# Nanobody substitutions against a Burkholderiales RNA-binding protein

The target is an RNA-binding protein from Burkholderiales.

Target sequence: MSRLLLTNIEPNTADDEVRALLEKYGLPPCDVIEQVPGDGTRPSVVMTFDDIDPDTLHKYAERIHHMFWKGRELTAQVLSDRFS

Starting nanobody, numbered sequentially: EVQLVESGGGLVQPGGSLRLSCAASGFTFGLLAMGWFRQAPGQEREFVALIIIKVGWTDYSDSAKGRFTISRDNAKNTVYLQMNSLKPEDTGVYFCAAEILFREDPTEENKLYWGQGTQVTVSS

Computed backbone of the complex, before any changes:
Amino acid sequence: MSRLLLTNIEPNTADDEVRALLEKYGLPPCDVIEQVPGDGTRPSVVMTFDDIDPDTLHKYAERIHHMFWKGRELTAQVLSDRFS
Amino acid sequence: EVQLVESGGGLVQPGGSLRLSCAASGFTFGLLAMGWFRQAPGQEREFVALIIIKVGWTDYSDSAKGRFTISRDNAKNTVYLQMNSLKPEDTGVYFCAAEILFREDPTEENKLYWGQGTQVTVSS
Repeated sequence: MSRLLLTNIEPNTADDEVRALLEKYGLPPCDVIEQVPGDGTRPSVVMTFDDIDPDTLHKYAERIHHMFWKGRELTAQVLSDRFS
Repeated sequence: EVQLVESGGGLVQPGGSLRLSCAASGFTFGLLAMGWFRQAPGQEREFVALIIIKVGWTDYSDSAKGRFTISRDNAKNTVYLQMNSLKPEDTGVYFCAAEILFREDPTEENKLYWGQGTQVTVSS
């Protein structure tokens, strides 16, 4: 199990839009999405991938890190699977 | 040199409370996540709680949910574990862990660091 933190998302982005982004750029589907609004100006999502190791997820994250999406430059960071 | 320093362990009666602290220092790049694990004698180390430092997102083991709260003080690079309603089965050595960015680029490997642990004993 691995987690991907995607930050600086356009406010009011739906979970299905994030899932569509993954599909469009060839990332595997995530099993869980959790919204983290913060103060609302630069929300994040935490995505859980049950069957993917962090090293493999790092390679997929390269496809979207620093991508411009919905008017914003995304940041994608992978957490170690040891936290689970 | 990266260091994690735990404190706050001790002996407590069932139903009591403890607050653990873990301060991180010595890293060149950013601190991504911190968490707590525990290990009872003769058992494997098990996950307790996690916080993503930048965004404050938290996760808990089933045994910790509802009783334990992880929190952060980003100015001090410190996390806390507030443990309430303690039970004898919570007894063990509690280890702080930190995931520290190797570089700003997330495509590089991060490193996971461990503290030396602090003893928690819940006994009548």

All structures and binding outcomes here are predictions, with no experimental measurements behind them.

## Step 1: E99V and E108H

In the binder's CDR3, Glu99 lies against target Leu79, Ser80 and Phe83 and hydrogen-bonds to the Ser80 backbone, while Glu108 grazes target His58. Together, E99V and E108H are computed to be strongly unfavorable. No reliable complex emerges, possibly because valine cannot supply that hydrogen bond.

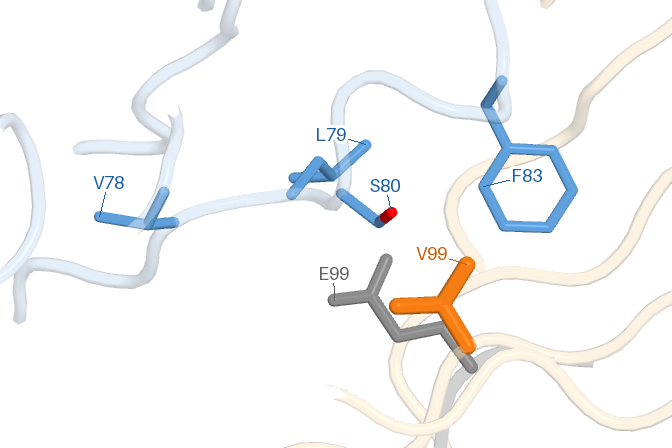
E99V overlaid on the earlier pose, with the old side chain gray, the new one orange, and target Val78, Leu79, Ser80 and Phe83 blue. The close-ups each come from a single predicted structure, whose polar contacts are dashed; the discussion ignores those that don't recur across predictions.

## Step 2: E99F

E99F puts an aromatic ring in place of the glutamate that bonds to target Ser80. The variant ranks far lower, with an uncertain placement. Since a small and a large hydrophobic residue both fare poorly, the site probably needs a polar group.

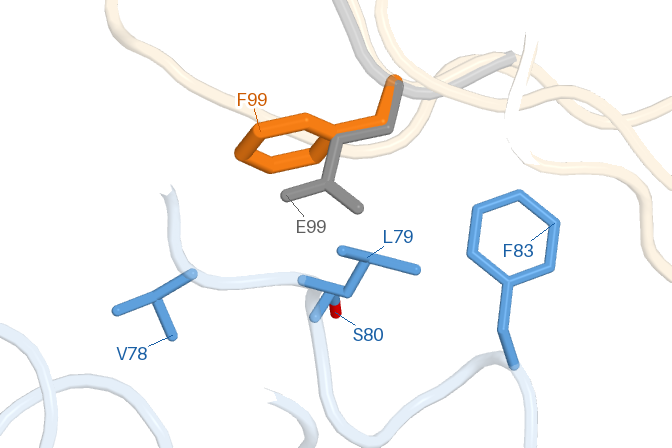
E99F on the earlier pose, near target Val78, Leu79, Ser80 and Phe83.

## Step 3: W57E and T107K

W57E replaces the CDR2 tryptophan covering target strand residues Arg3, Glu34, Val36 and Val46, and T107K replaces a CDR3 threonine touching target Glu62. The predicted effect is strongly negative. No dependable binding mode remains, and either substitution could be responsible.

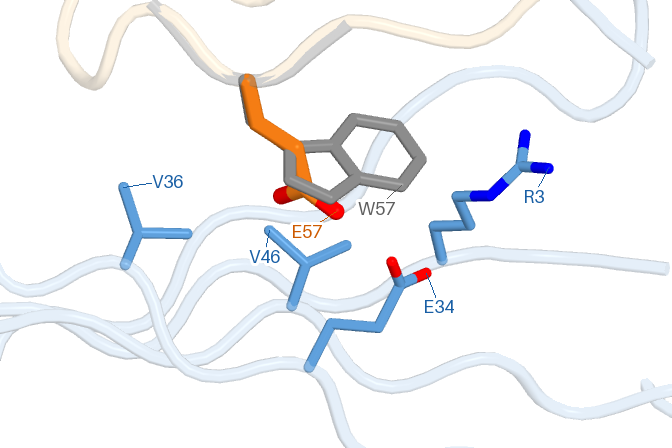
W57E on the earlier pose, facing target Arg3, Glu34, Val36 and Val46.

## Step 4: A97W and N110F

A97W and N110F enlarge two CDR3 residues: Ala97 touches target Phe83, and Asn110 hydrogen-bonds to the backbone of target Val78. The pair is predicted to be severely damaging. The complex becomes ill-defined, perhaps through crowding of Phe83, loss of the hydrogen bond, or both.

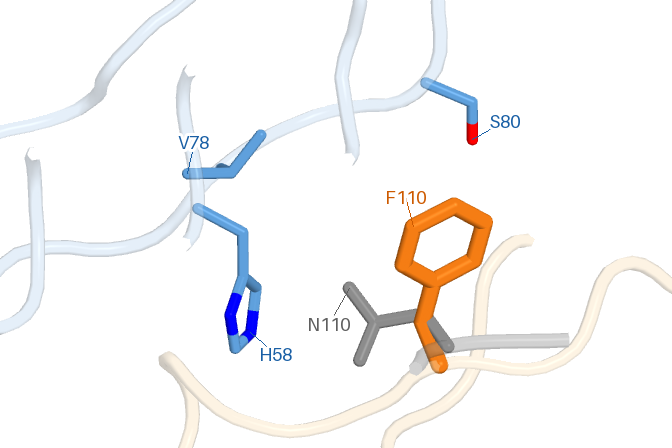
N110F with target His58, Val78 and Ser80.

## Step 5: W57E

W57E alone removes the indole from target Arg3, Glu34, Val36 and Val46. This variant is expected to be a much weaker binder and cannot be placed reliably, so the substitution suffices to explain step 3. Glutamate likely leaves the valines uncovered and repels Glu34.

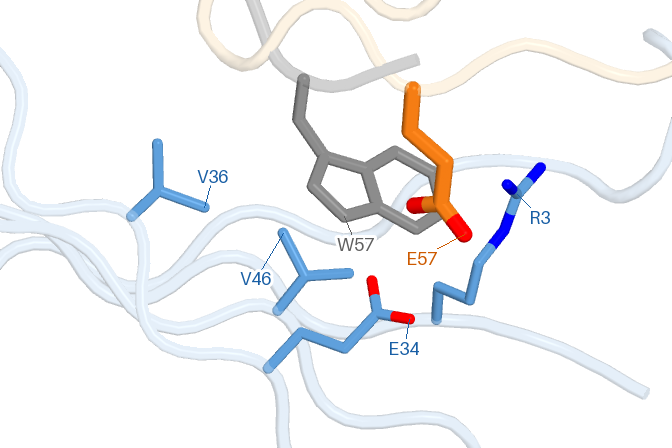
W57E beside target Arg3, Glu34, Val36 and Val46.

## Step 6: L50Y, W57G and L112W

L50Y in CDR2 and L112W in CDR3 enlarge leucines contacting target Phe83, the latter also Arg82. W57G removes the side chain covering the target strands. The combination ranks far lower and yields no convincing complex. Losing Trp57 is a plausible cause, although it is not isolated here.

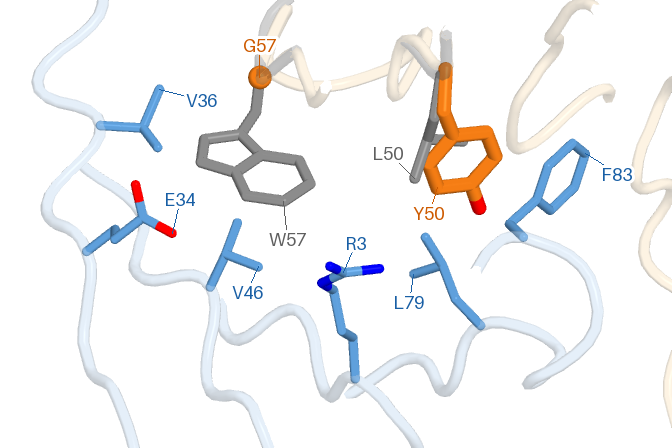
W57G and L50Y on the earlier pose, with target Arg3, Glu34, Val36, Val46, Leu79 and Phe83.

## Step 7: I52V and K54S

I52V and K54S shorten two CDR2 residues: Ile52 meets target Val46 and Leu79, and Lys54 skims target Thr7 and Gln77. The pair is predicted to be tolerated, ranking about level with the starting design, which remains the incumbent. Val52 retains only Leu79, while Ser54 brushes target Leu5 and binder Val55 loses its contact with it. The lost contacts appear to contribute little.

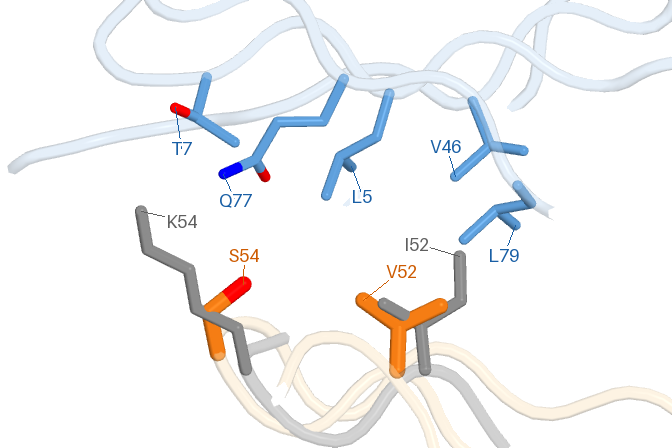
I52V and K54S with target Leu5, Thr7, Val46, Gln77 and Leu79.

## Step 8: L50Y and E109P

L50Y changes the leucine against target Phe83, and E109P removes a CDR3 carboxylate close to target Asp55. The predicted effect is positive, and the variant becomes the incumbent.

Tyr50 reaches target Arg82 as well as Phe83, while Pro109 only grazes target Asp55 and His58. Binder Ala33 and Phe47 gain contacts with Phe83 and Arg82, respectively, and Trp57 hydrogen-bonds to target Glu34. Relief of charge repulsion and broader packing may both contribute.

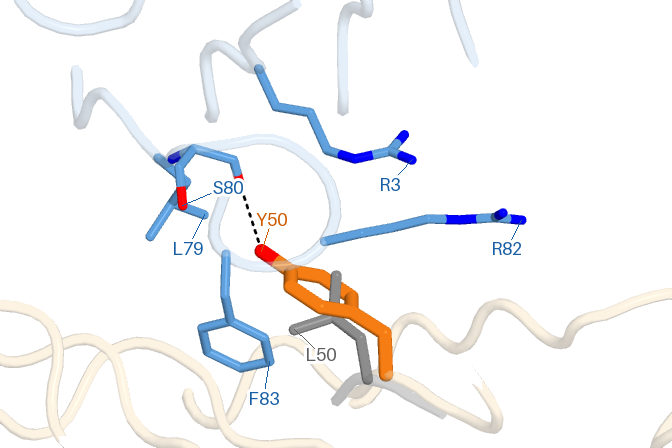
L50Y among target Arg3, Leu79, Ser80, Arg82 and Phe83.

## Step 9: E99T and P106K

E99T shortens the glutamate that now bonds to both backbone and side chain of target Ser80. P106K replaces a CDR3 proline resting on target His65. The pair is computed to be highly unfavorable, leaving the binding mode unresolved. Threonine may be too short to reach Ser80, and losing proline may loosen the loop.

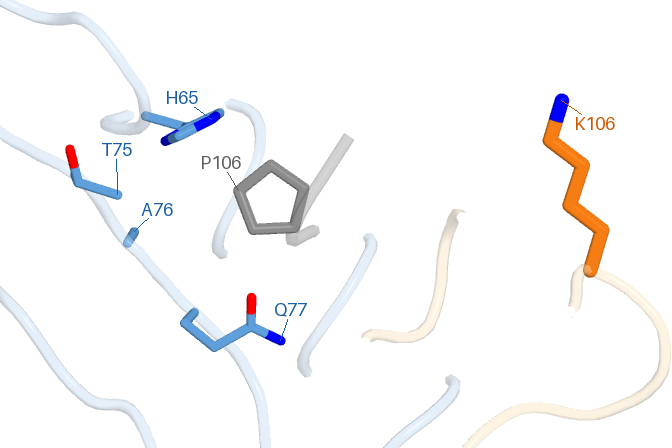
P106K on the earlier pose, near target His65, Thr75, Ala76 and Gln77.

## Step 10: D59E, P106H and T107P

D59E lengthens a CDR2 aspartate that forms salt bridges with target Arg3 and Arg82 and lies near Asp81. P106H and T107P alter the CDR3 residues touching target His65 and Glu62. The variant ranks far below the incumbent, with no trustworthy placement. Shifting the proline may distort CDR3, but the three effects cannot be separated.

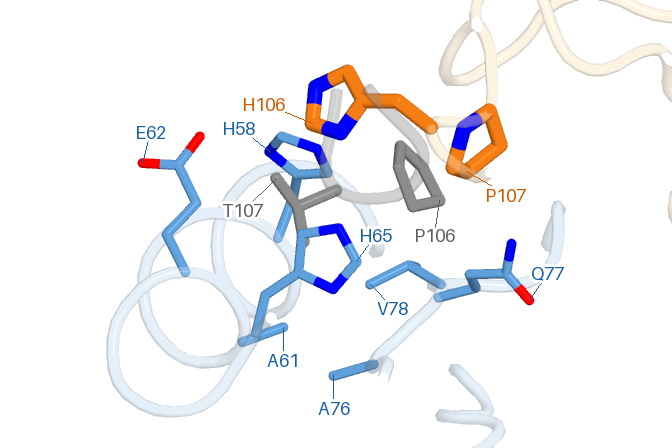
P106H and T107P with target residues including His58, Glu62 and His65.

## Step 11: P106L and E108P

P106L replaces the proline on target His65, and E108P changes a residue whose backbone hydrogen-bonds to target His58. The result is expected to be a weaker binder. Neither new residue keeps a stable contact, and binder Leu32 and Tyr50 lose target Gln77 and Arg82, respectively. An altered loop conformation is a likely reason.

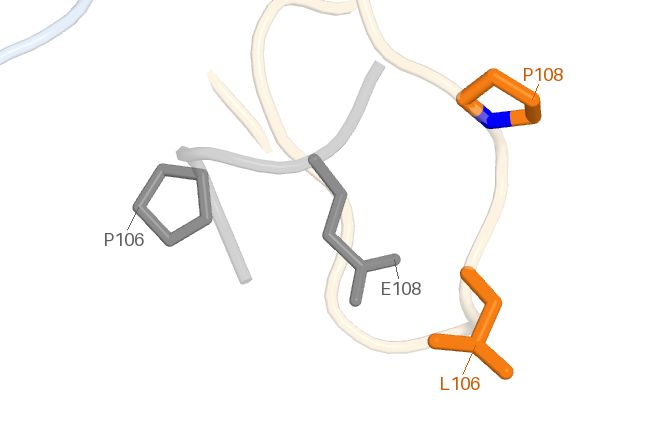
P106L and E108P, with the old binder overlaid on the new pose.

## Step 12: L31K

L31K places a charge in CDR1, where Leu31 has no persistent contact with the target. It is computed to be favorable and is carried forward. Lys31 also stays clear, but binder Phe47 gains target Phe83 and Ser84, and Ile52 gains target Leu5. Binder Leu32 loses target Gln77 and Leu79, and Ala33 loses Phe83. These mixed shifts do not clearly explain the improvement.

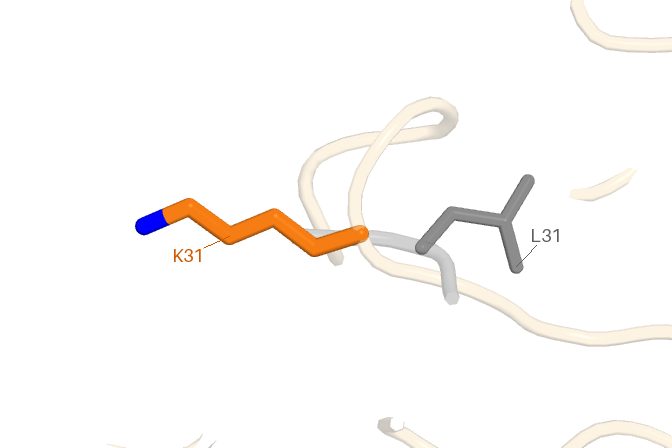
L31K, with the old binder superimposed on the new pose.

## Step 13: D59I and R103G

D59I removes the salt bridge to target Arg3, and R103G removes a CDR3 side chain that skims target His58 and Gln77. The pair is predicted to be advantageous, giving a new incumbent. Ile59 only brushes target Arg3 and Phe83, and Gly103 makes no lasting contact. The contacts do not account for the gain, but the salt bridge seems dispensable in this background.

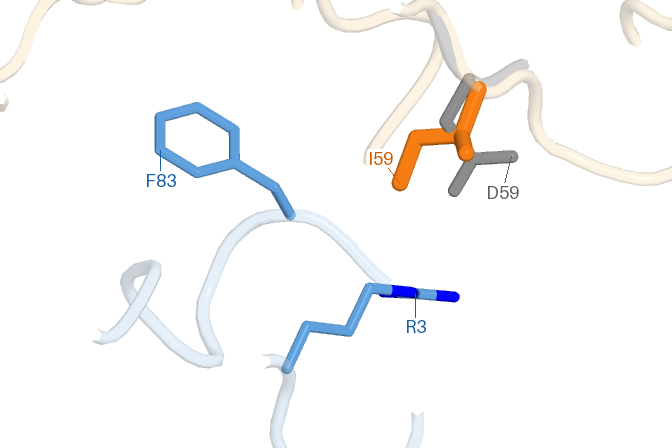
D59I with target Arg3 and Phe83.

## Step 14: I52M and W57L

I52M changes the isoleucine against target Leu5 and Leu79. W57L replaces the tryptophan that spans the target strands and bonds to Glu34. The predicted effect is strongly negative, and no credible complex forms. Hydrophobicity alone probably cannot replace the broad indole, though Met52 may share responsibility.

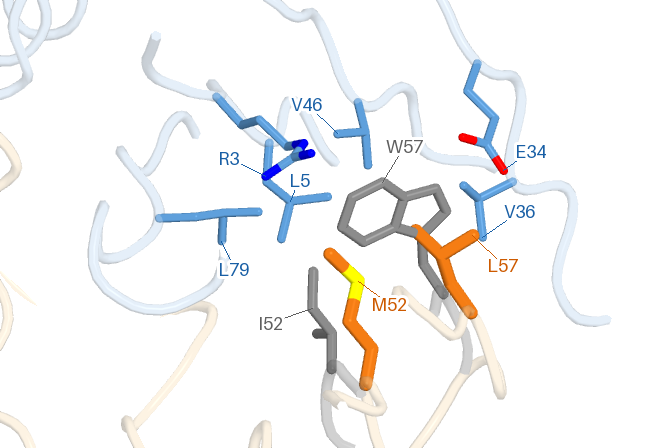
W57L and I52M with target Arg3, Leu5, Glu34, Val36, Val46 and Leu79.

## Step 15: Y50L, I59D and E99Q

Y50L and I59D restore starting residues where Tyr50 contacts target Leu79 and Phe83 and Ile59 grazes target Arg3 and Phe83. E99Q neutralizes the glutamate that bonds to the target Ser80 backbone and touches Phe83. The variant ranks higher and becomes the incumbent.

Gln99 hydrogen-bonds to the backbones of target Val78 and Ser80 and lies against Leu79, Ser80 and Phe83. In the binder, Leu50 keeps Phe83, Asp59 regains its Arg3 salt bridge, and Asn110 gains contact with Ser80. Glutamine preserves glutamate's reach while adding a hydrogen-bond donor, which may suit backbone carbonyls, although its contribution is not isolated.

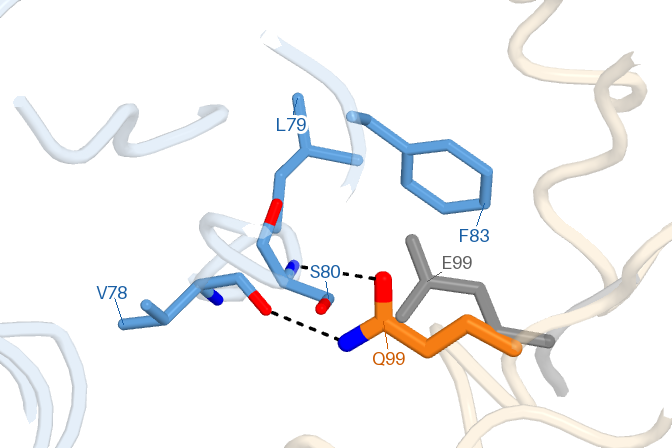
E99Q with target Val78, Leu79, Ser80 and Phe83.

## Step 16: G35L

G35L adds a side chain in CDR1, where Gly35 lightly touches target Phe83. It is predicted to be severely damaging, and the incumbent stands. The binder has no well-defined position, probably because leucine fills space that Phe83 needs.

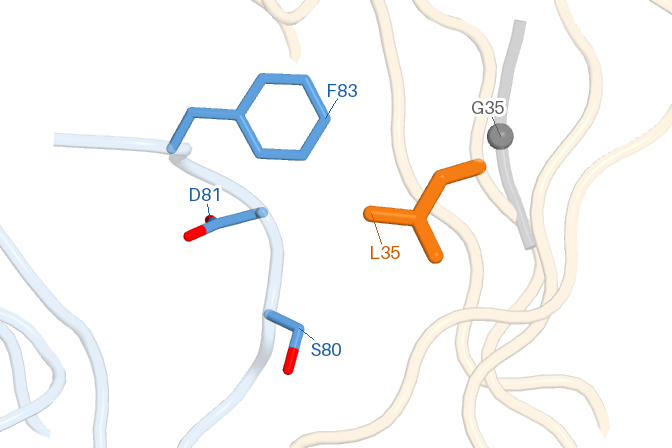
G35L near target Ser80, Asp81 and Phe83.

## The design carrying L31K, E99Q, R103G and E109P

The step 15 variant is the best overall, ranking far above the start with a confidently predicted interface.

Final sequence: EVQLVESGGGLVQPGGSLRLSCAASGFTFGKLAMGWFRQAPGQEREFVALIIIKVGWTDYSDSAKGRFTISRDNAKNTVYLQMNSLKPEDTGVYFCAAQILFGEDPTEPNKLYWGQGTQVTVSS

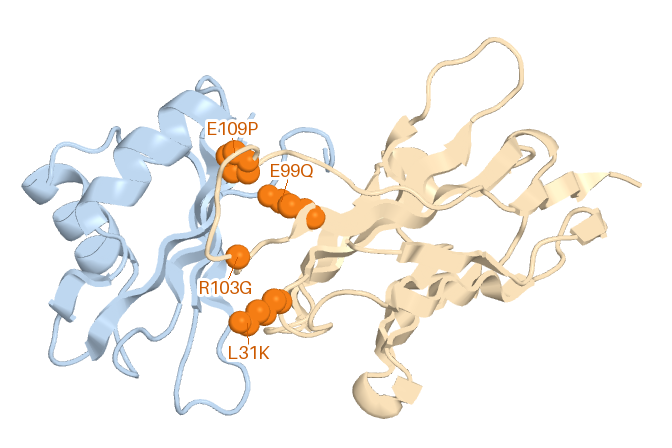
The final complex, with the target pale blue, the binder pale orange, and side chains differing from the start as orange spheres.

The predictions favor a hydrophobic pocket around target Phe83, formed by binder Phe37, Phe47, Leu50 and Leu112, with glycine leaving room at position 35. They also favor tryptophan at 57 across target Arg3, Glu34, Val36 and Val46, and a long polar side chain at 99, glutamine in the best design, reaching the target backbone at Val78 and Ser80. Binder Ile52, Leu101 and Phe102 add nonpolar packing around target Leu5, Gln77 and Leu79, although the latter two binder positions are untested.

At the binder's periphery, lysine is favored over leucine at 31, while Gly103 and Pro109 are supported only in combination with other substitutions. The predictions argue against replacing Trp57, adding bulk at 35, or placing short or nonpolar residues at 99. More tentatively, they disfavor large aromatics at 97 and 110 together, and CDR3 changes that remove Pro106.